Designing an antibody Fv against a Speedy protein B-like target

The most distinctive residue of this site is a tryptophan in a target loop, next to a helix that mixes basic and hydrophobic side chains. The target is a Speedy protein B-like sequence from placental mammals, possibly a single domain. Every structure and binding outcome here is a computed prediction, with no assay behind it.

Target: MHEKRQRESTVEPEHHEVFNRLLEDPVIQRFLAWDKKLRVSDKYLLSMVIAYFSRAGLFSWQYQRIHFFLALYLASDMEEDNQAPKQAIFFFLYGKSHFHRPMFHKLRFQFIRSMYWNIRVSREECEEIQAYDPEHWVWGRDRALIA

Starting Fv: VH: EVQLVESGGGLIQPGGSLRLSCAASGLSLSNNAMSWVRQAPGKGLEWVSVILEKGSTYYADSVKGRFTISRDNSKNTLYLQMNSLRAEDTAVYYCARDDYAFDSWGQGTLVTVSS VL: DIQMTQSPSSLSASVGDRVTITCQASQDKISFFNWYQQKPGKAPKLLIYDTSFLETGVPSRFSGSGSGTDFTFTISSLQPEDIATYYCQQIRDNRSTFGQGTRLEIK

This is the structural model for those sequences.
């Protein structure tokens, strides 16, 4: 099997630091506030973003706003069968513009390849990521707490 | 404009070898993954092989061990070396840009494997 | 490996009809799913990428939808120039798989 391999990656403090830096981005802050029902940015999807940062192989300063949204789009696609949640991420970034769609998907394809298609993240891995800083405000983004 | 032109098809006996070429313009093979796709007469499309931007290669089970995809970036040309050909390899062979979708295709070159 | 089951294998319809073609993947979590049109003697042409988005220059009567393992391609009002064979495609793990095709004819 030439093929697909599960990459052994470990989330390190630097990946949490990248995530925390990106949380200070004004566009990302507006996105998180906009997603009031936590359909595309609950604590598990955000944990998956950190896991993907540990696999994509960029230096910490190379992670930009677009990588946050690519990772989140991928997490939503992996966890959700219907298209609406992940398309809401694209809509937030670009509205109804079809002009940006090909480039976004090219970047998404490259991002998936940079992780060698190792795109599944277990619940256990998400819980380990959350345990790094259990008091972080993002872990309060829990769908079970919303009626 | 992207243009892909296949060549090297022809008639060959079973067990023979043939090398297909795909000359590319309007894109760089060093920056784009490329695939071969074949279509037997009257049949559907069958993906054959890909070479990635960084040089890694993948093959369909039906051709593994017999076909080798390669490229020459200085000539911007993709190749498919086909060995141990069988009658079921008879098809039109297309090269295509392999991305989130195959958005650019060549015209195809016919390979006929017959005694 | 992922298998793509495309239905129907052939279809005959009248000009103006709504035409629907489906594909079912043997596994879910398809990363990219696309639709192609192929006319006799020509290379395939990309119509729809990533499930539902039209390639540049493709008429709006073509559409796609789907999720999970089930994907649908629709021509809202069949035109004579739409006579062709249609293929679905999935891309995953640096590999690709096409459906077996649907041959569309005018009654």
């Amino acid at each position: 099997m030439h093929e697909k391999r599960q990459r052994e990656s470990t989330v390190e403090p630097e990946h949490h630091e990248v995530f925390n830096r990106l949380l200070e981005d004004p566009v990302i802050q507006r996105f998180l506030a906009w997603d009031k029902k936590l359909r595309v940015s609950d604590k598990y999807l955000l944990s998956m973003v950190i896991a993907y940062f540990s696999r994509a192989g960029l230096f910490s300063w190379q992670y930009q706003r677009i990588h946050f949204f690519l990772a989140l789009y991928l997490a939503s696609d992996m966890e959700e069968d219907n298209q609406a949640p992940k398309q809401a991420i694209f809509f937030f970034l670009y509205g109804k513009s079809h002009f940006h769609r090909p480039m976004f998907h090219k970047l998404r394809f490259q991002f998936i390849r940079s992780m060698y298609w190792n795109i599944r993240v277990s619940r256990e891995e998400c819980e380990e990521i959350q345990a790094y800083d259990p008091e972080h405000w993002v872990w309060g983004r829990d769908r079970a707490l919303i009626a | 404009e992207v243009q892909l032109v296949e060549s090297g098809g022809g008639l060959i006996q079973p067990g023979g070898s043939l090398r297909l070429s795909c000359a590319a313009s309007g894109l760089s093979l060093s920056n784009n993954a490329m695939s071969w796709v074949r279509q037997a007469p009257g049949k559907g499309l069958e993906w054959v092989s890909v070479i990635l931007e960084k040089g890694s290669t993948y093959y369909a089970d039906s051709v593994k061990g017999r076909f080798t995809i390669s490229r020459d970036n200085s000539k911007n040309t993709l190749y498919l070396q086909m060995n141990s050909l069988r009658a079921e390899d008879t098809a039109v062979y297309y090269c295509a840009r392999d991305d989130y979708a195959f958005d650019s295709w060549g015209q195809g070159t016919l390979v006929t494997v017959s005694s | 490996d992922i298998q793509m089951t495309q239905s129907p294998s052939s279809l005959s319809a009248s000009v103006g009809d709504r035409v629907t073609i489906t594909c079912q993947a043997s596994q879910d979590k398809i990363s990219f799913f696309n639709w192609y049109q192929q006319k006799p003697g020509k290379a395939p042409k990309l119509l729809i990428y990533d499930t539902s988005f039209l390639e540049t220059g493709v008429p709006s009567r073509f559409s796609g939808s789907g999720s999970g393992t089930d994907f649908t391609f629709t021509i809202s009002s069949l035109q004579p120039e739409d006579i062709a064979t249609y293929y679905c495609q999935q891309i995953r793990d640096n590999r690709s798989t096409f459906g077996q095709g649907t041959r569309l004819e005018i009654k």

Numbering runs sequentially along each chain. Binder residues are labelled heavy or light, and all others belong to the target. At the start, the light chain touches that tryptophan, Trp117, and the helix around Phe109, while heavy-chain acids pair with Lys106 and Arg113. Each step modifies the best design so far, the incumbent.

Step 1. Light Lys29Arg with light Asn94Gly leaves predicted binding essentially unchanged. In CDR-L1, the arginine keeps the lysine's hydrogen bond to the Met78 backbone and adds a salt bridge to Asp81, though it leaves Arg120. In CDR-L3, glycine gives up the asparagine's hydrogen bond and packing with Trp117. Gains and losses may cancel, and the starting design stays.

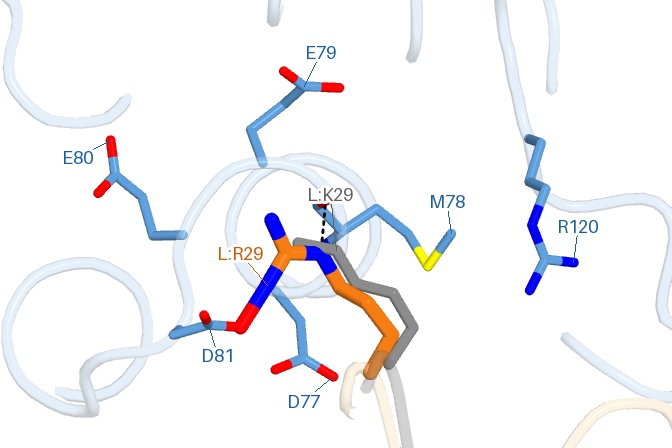
Light Lys29Arg near Met78, Asp81 and Arg120, with the old side chain gray, the new one orange and target residues blue. Throughout, dashed lines are the polar contacts of just the one model drawn; the description keeps to bonds found in a majority of the models.

Step 2. Heavy Tyr58Phe ranks better. The swap removes a hydroxyl from CDR-H2, but neither ring makes steady contact with the target, so the contacts do not explain the gain. This becomes the incumbent.

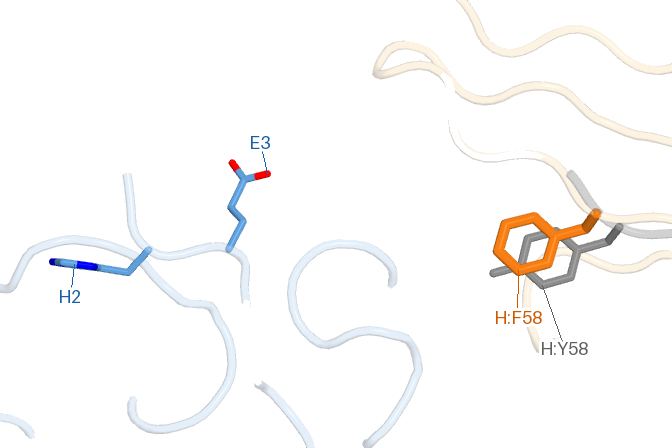
Heavy Tyr58Phe with target His2 and Glu3.

Step 3. Light Tyr49Arg is a far poorer predicted binder. This framework tyrosine rests against Arg101, and with arginine in its place the Fv has no reliable docking position. The likely problem is a positive charge, in place of a flat ring, facing an already basic surface. The tyrosine stays.

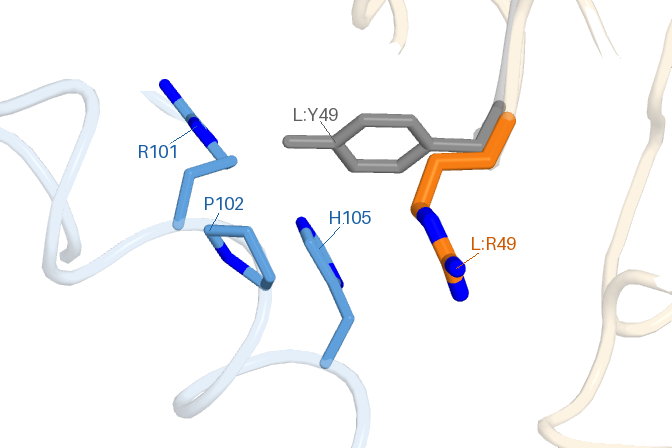
Light Tyr49Arg overlaid on the earlier pose, near Arg101, Pro102 and His105.

Step 4. With light Ile91Val and light Asp93Gly, predicted binding is sharply reduced. The isoleucine lies against Phe109, the aspartate only grazes Trp117, and the variant cannot be placed with confidence. Valine may be too short to reach the ring, or glycine may loosen CDR-L3. The pair cannot separate these explanations, and both swaps are dropped.

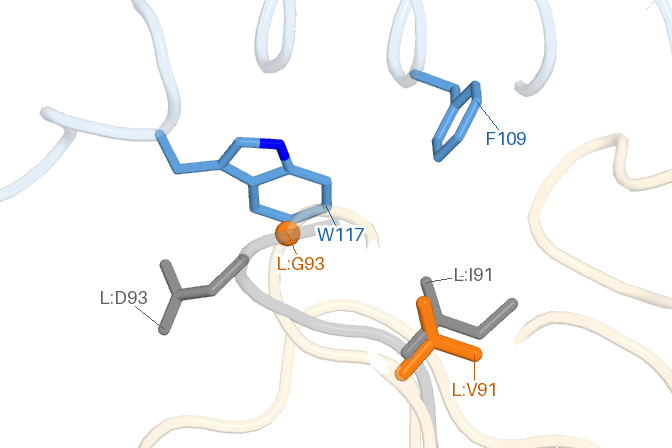
Light Ile91Val and Asp93Gly overlaid on the earlier pose, with Phe109 and Trp117.

Step 5. Light Asn94Gly, now alone, ranks worse. The hydrogen bond and packing with Trp117 go again, and light Arg92 also leaves that ring. A new salt bridge from light Asp93 to Arg120 apparently does not make up for it. Light Arg29 may have offset this cost in step 1, although that design also differed at heavy position 58. The asparagine is kept.

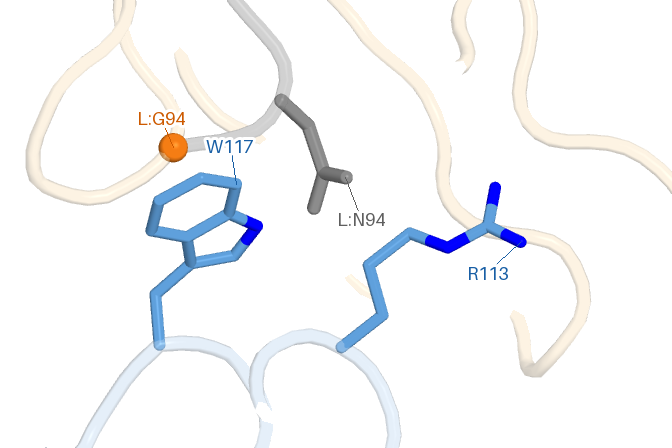
Light Asn94Gly near Arg113 and Trp117.

Step 6. Light Ser52Asp gives much higher predicted affinity. Neither residue at this CDR-L2 position holds a steady target contact, but the Fv shifts. Heavy Leu52 gains packing on Tyr116, heavy Lys54 hydrogen-bonds to the Gly57 backbone, and heavy Asp98 gains a backbone hydrogen bond with Arg113. Meanwhile, heavy Asp99 loses its salt bridge to Lys106, light Asp50 its hydrogen bond to His105, and light Ser31 its packing on Trp117. Extra negative charge near Arg101 may favor the new placement, though no direct pairing shows it. The swap is carried forward.

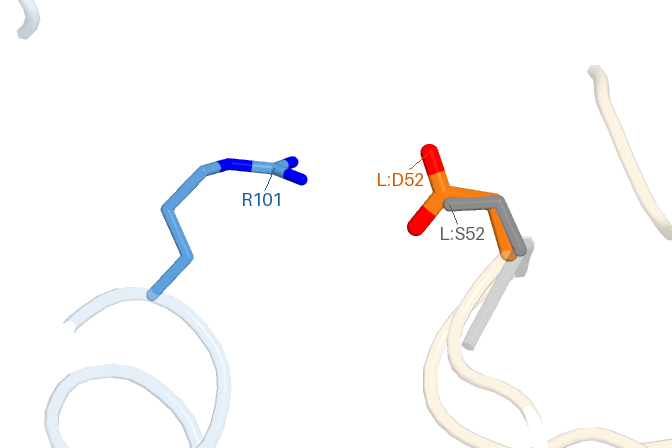
Light Ser52Asp near Arg101, with the old binder overlaid on the new pose.

Step 7. Heavy Lys54Arg plus light Thr51Ile ranks far worse. The arginine loses the lysine's bond to Gly57, while the isoleucine merely brushes Gln83 from a position that had no steady contact. The Fv moves again, restoring the heavy Asp99 bridge to Lys106 but pulling heavy Asp98 off Arg113 and heavy Leu52 off Tyr116. Much of the previous rearrangement seems undone, and either swap could be responsible. Neither is kept.

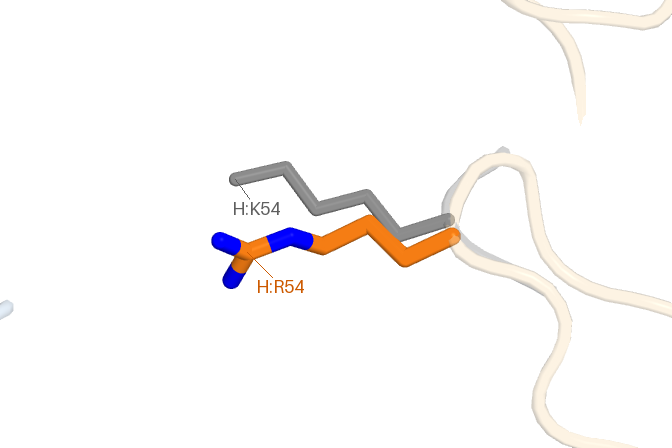
Heavy Lys54Arg, with the old binder overlaid on the new pose and no target residue close enough to draw.

Step 8. Predicted affinity is lower with heavy Ser56Asn and light Phe53Leu. The asparagine hydrogen-bonds to and packs against Tyr116, which the serine hardly reaches. The leucine, however, touches only Pro102, where the ring also covers Arg101 and His105. Light Tyr49 leaves Lys106, and heavy Lys54 leaves Gly57. Lost aromatic coverage is a plausible cause, though neither swap is tested alone. The incumbent stands.

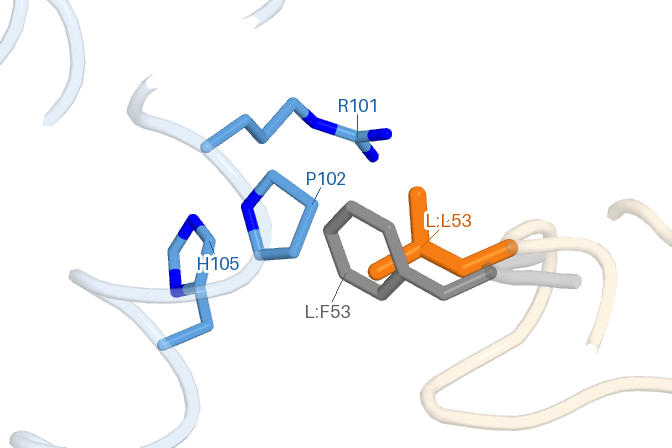
Light Phe53Leu beside Arg101, Pro102 and His105.

Step 9. Heavy Tyr100Asp together with light Arg92Met makes a much poorer predicted binder. The CDR-H3 tyrosine packs against Lys106 and Phe109, the arginine only skims Trp117, and the variant finds no convincing pose. An acid might seem to suit Lys106, but it cannot replace a ring's broad nonpolar surface. That is the likelier cause, although the methionine may contribute. Both are discarded.

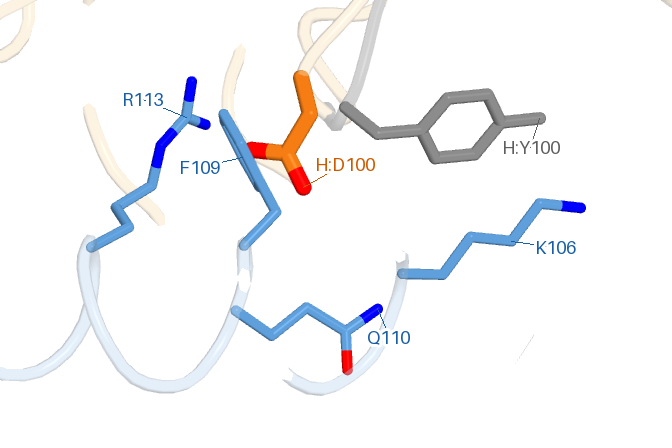
Heavy Tyr100Asp overlaid on the earlier pose, near Lys106, Phe109, Gln110 and Arg113.

Step 10. Heavy Asp98Arg and light Tyr49Ser greatly reduce predicted binding. The aspartate holds Arg113 by a salt bridge and a backbone hydrogen bond, and the tyrosine by now lies against Lys106. The variant has no dependable pose. Reversing the charge probably repels Arg113, and serine offers little packing surface, so either could be enough. The incumbent is retained.

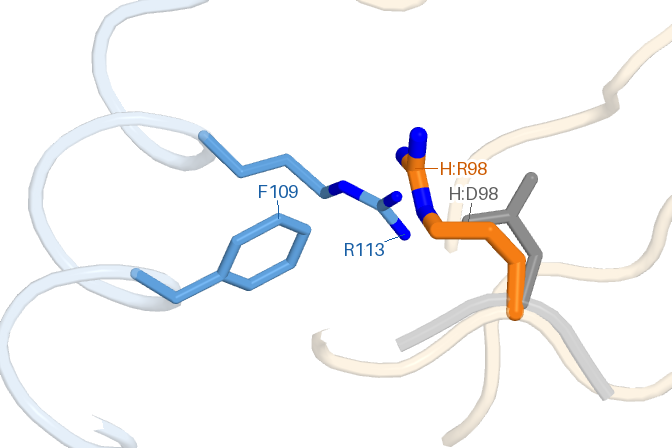
Heavy Asp98Arg overlaid on the earlier pose, with Phe109 and Arg113.

Step 11. Heavy Leu52Met ranks about the same. Methionine packs against Arg113 and Tyr116 just as leucine does, and heavy Ser56 settles closer to Tyr116. This CDR-H2 position seems to accept either medium-sized hydrophobic side chain. Leucine stays.

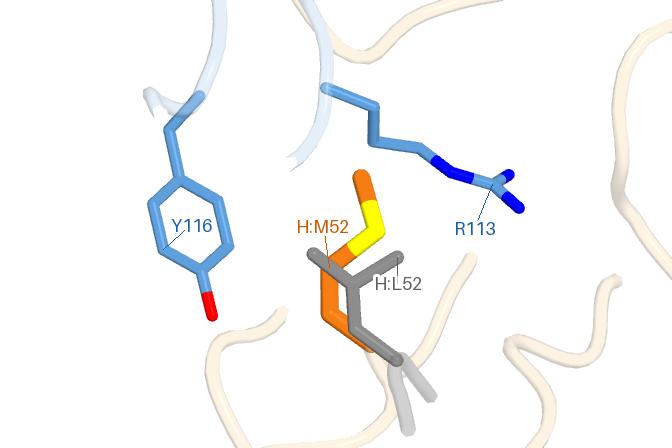
Heavy Leu52Met against Arg113 and Tyr116.

Step 12. For light Tyr49Lys, predicted affinity is much lower. The tyrosine's packing on Lys106 gives way to a glancing contact with Pro102. The heavy chain also loses packing on Tyr116 and hydrogen bonds to Gly57 and Arg113. Arginine, lysine and, in a pair, serine have all fared badly here, which suggests the ring itself matters and positive charge adds a penalty. The swap is dropped.

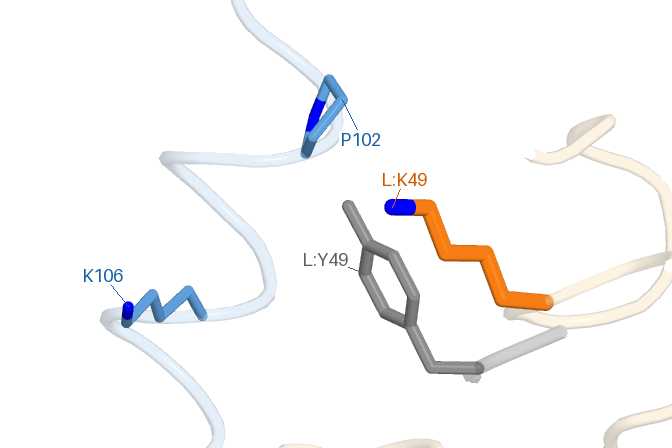
Light Tyr49Lys near Pro102 and Lys106.

Step 13. Heavy Ser56Gly leaves predicted binding about level. Serine only grazes His2 and Tyr116, whereas glycine makes a backbone hydrogen bond with Tyr116. Heavy Lys54 switches from the target's Gly57 backbone to that of Ala56. The loop appears to adjust without net benefit, so the incumbent remains.

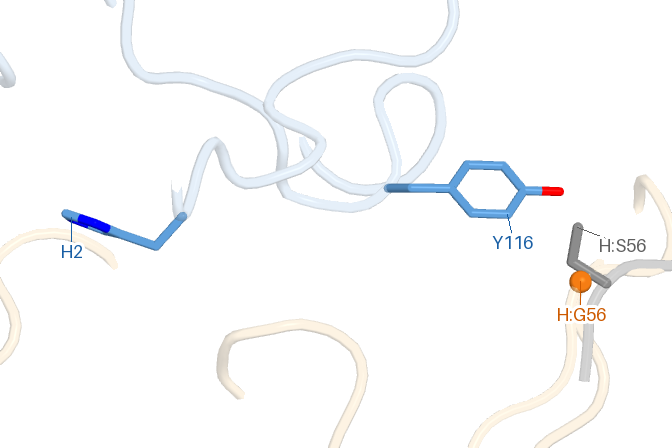
Heavy Ser56Gly with target His2 and Tyr116.

Step 14. Heavy Ser56Arg with light Phe33Leu improves predicted binding. The long arginine packs against Tyr116, which serine scarcely touches. Light position 33 has no steady target contact before or after, yet light Ile30 gains a backbone hydrogen bond with Trp117 and light Asn94 gains packing there. Heavy Tyr100 leaves Phe109. The leucine may reshape CDR-L1 from within, but the credit cannot be divided. Both swaps enter the incumbent.

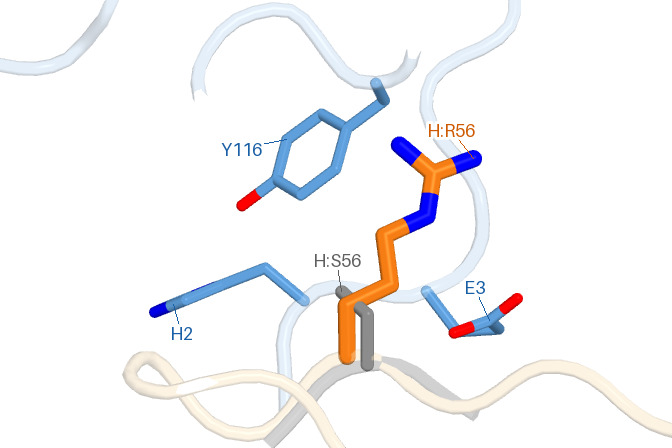
Heavy Ser56Arg with target His2, Glu3 and Tyr116.

Step 15. Heavy Thr57His makes no real difference to predicted affinity. The threonine's faint contact with Glu3 disappears, and light Lys29 loses a hydrogen bond to the Asp77 backbone. This peripheral CDR-H2 position seems to contribute little, and threonine stays.

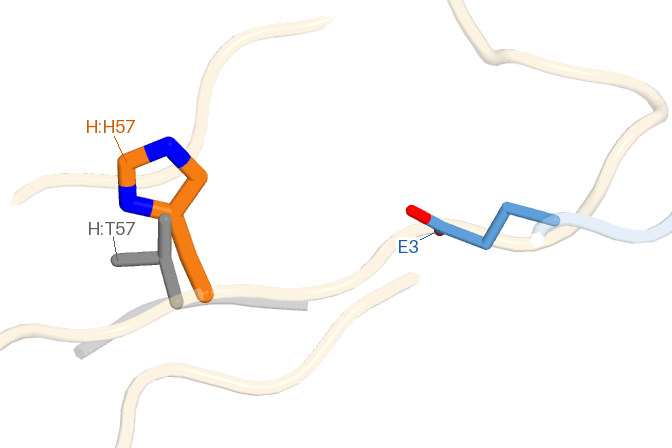
Heavy Thr57His near Glu3.

The best design overall comes from step 14 and carries heavy Ser56Arg, heavy Tyr58Phe, light Phe33Leu and light Ser52Asp. It ranks far better than the start, and its interface is predicted with confidence.

Final Fv: VH: EVQLVESGGGLIQPGGSLRLSCAASGLSLSNNAMSWVRQAPGKGLEWVSVILEKGRTFYADSVKGRFTISRDNSKNTLYLQMNSLRAEDTAVYYCARDDYAFDSWGQGTLVTVSS VL: DIQMTQSPSSLSASVGDRVTITCQASQDKISFLNWYQQKPGKAPKLLIYDTDFLETGVPSRFSGSGSGTDFTFTISSLQPEDIATYYCQQIRDNRSTFGQGTRLEIK

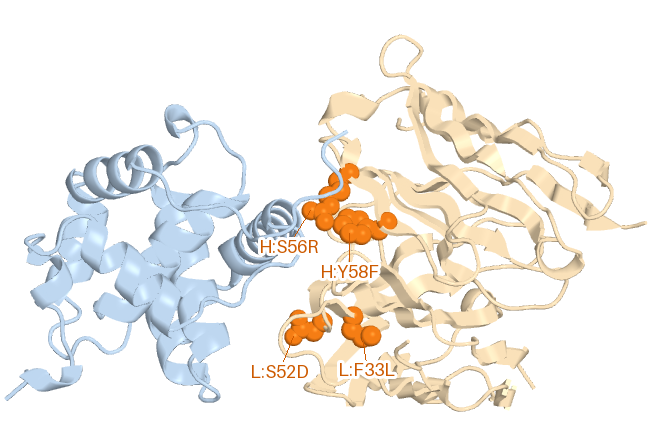
The final complex, with the target pale blue, the binder pale orange and side chains that differ from the start as orange spheres.

So what does this target want? Along its basic helix, the predictions favor aromatic rings and acids. Light Tyr49 and heavy Tyr100 lie against Lys106, and light Phe53 covers Arg101, Pro102 and His105. Light Asp50 pairs with Arg108 and heavy Asp98 with Arg113. Aspartate is also favored at light position 52, despite making no steady contact.

Around Phe109, Ile112 and Trp117, the modelled interface relies on hydrophobic side chains, namely light Ile30, Phe32 and Ile91. Light Asn94 and heavy Arg56 meet the loop carrying Tyr116, and heavy position 52 takes leucine or methionine. Lysines fit at the edges, with light Lys29 at Asp81 and heavy Lys54 at the Gly57 backbone.

The predictions argue most clearly against positive charge at light position 49, and also against glycine alone at light position 94. On the weaker evidence of paired swaps, they disfavor reversing the charge of heavy Asp98 or shrinking heavy Tyr100, light Phe53 or light Ile91.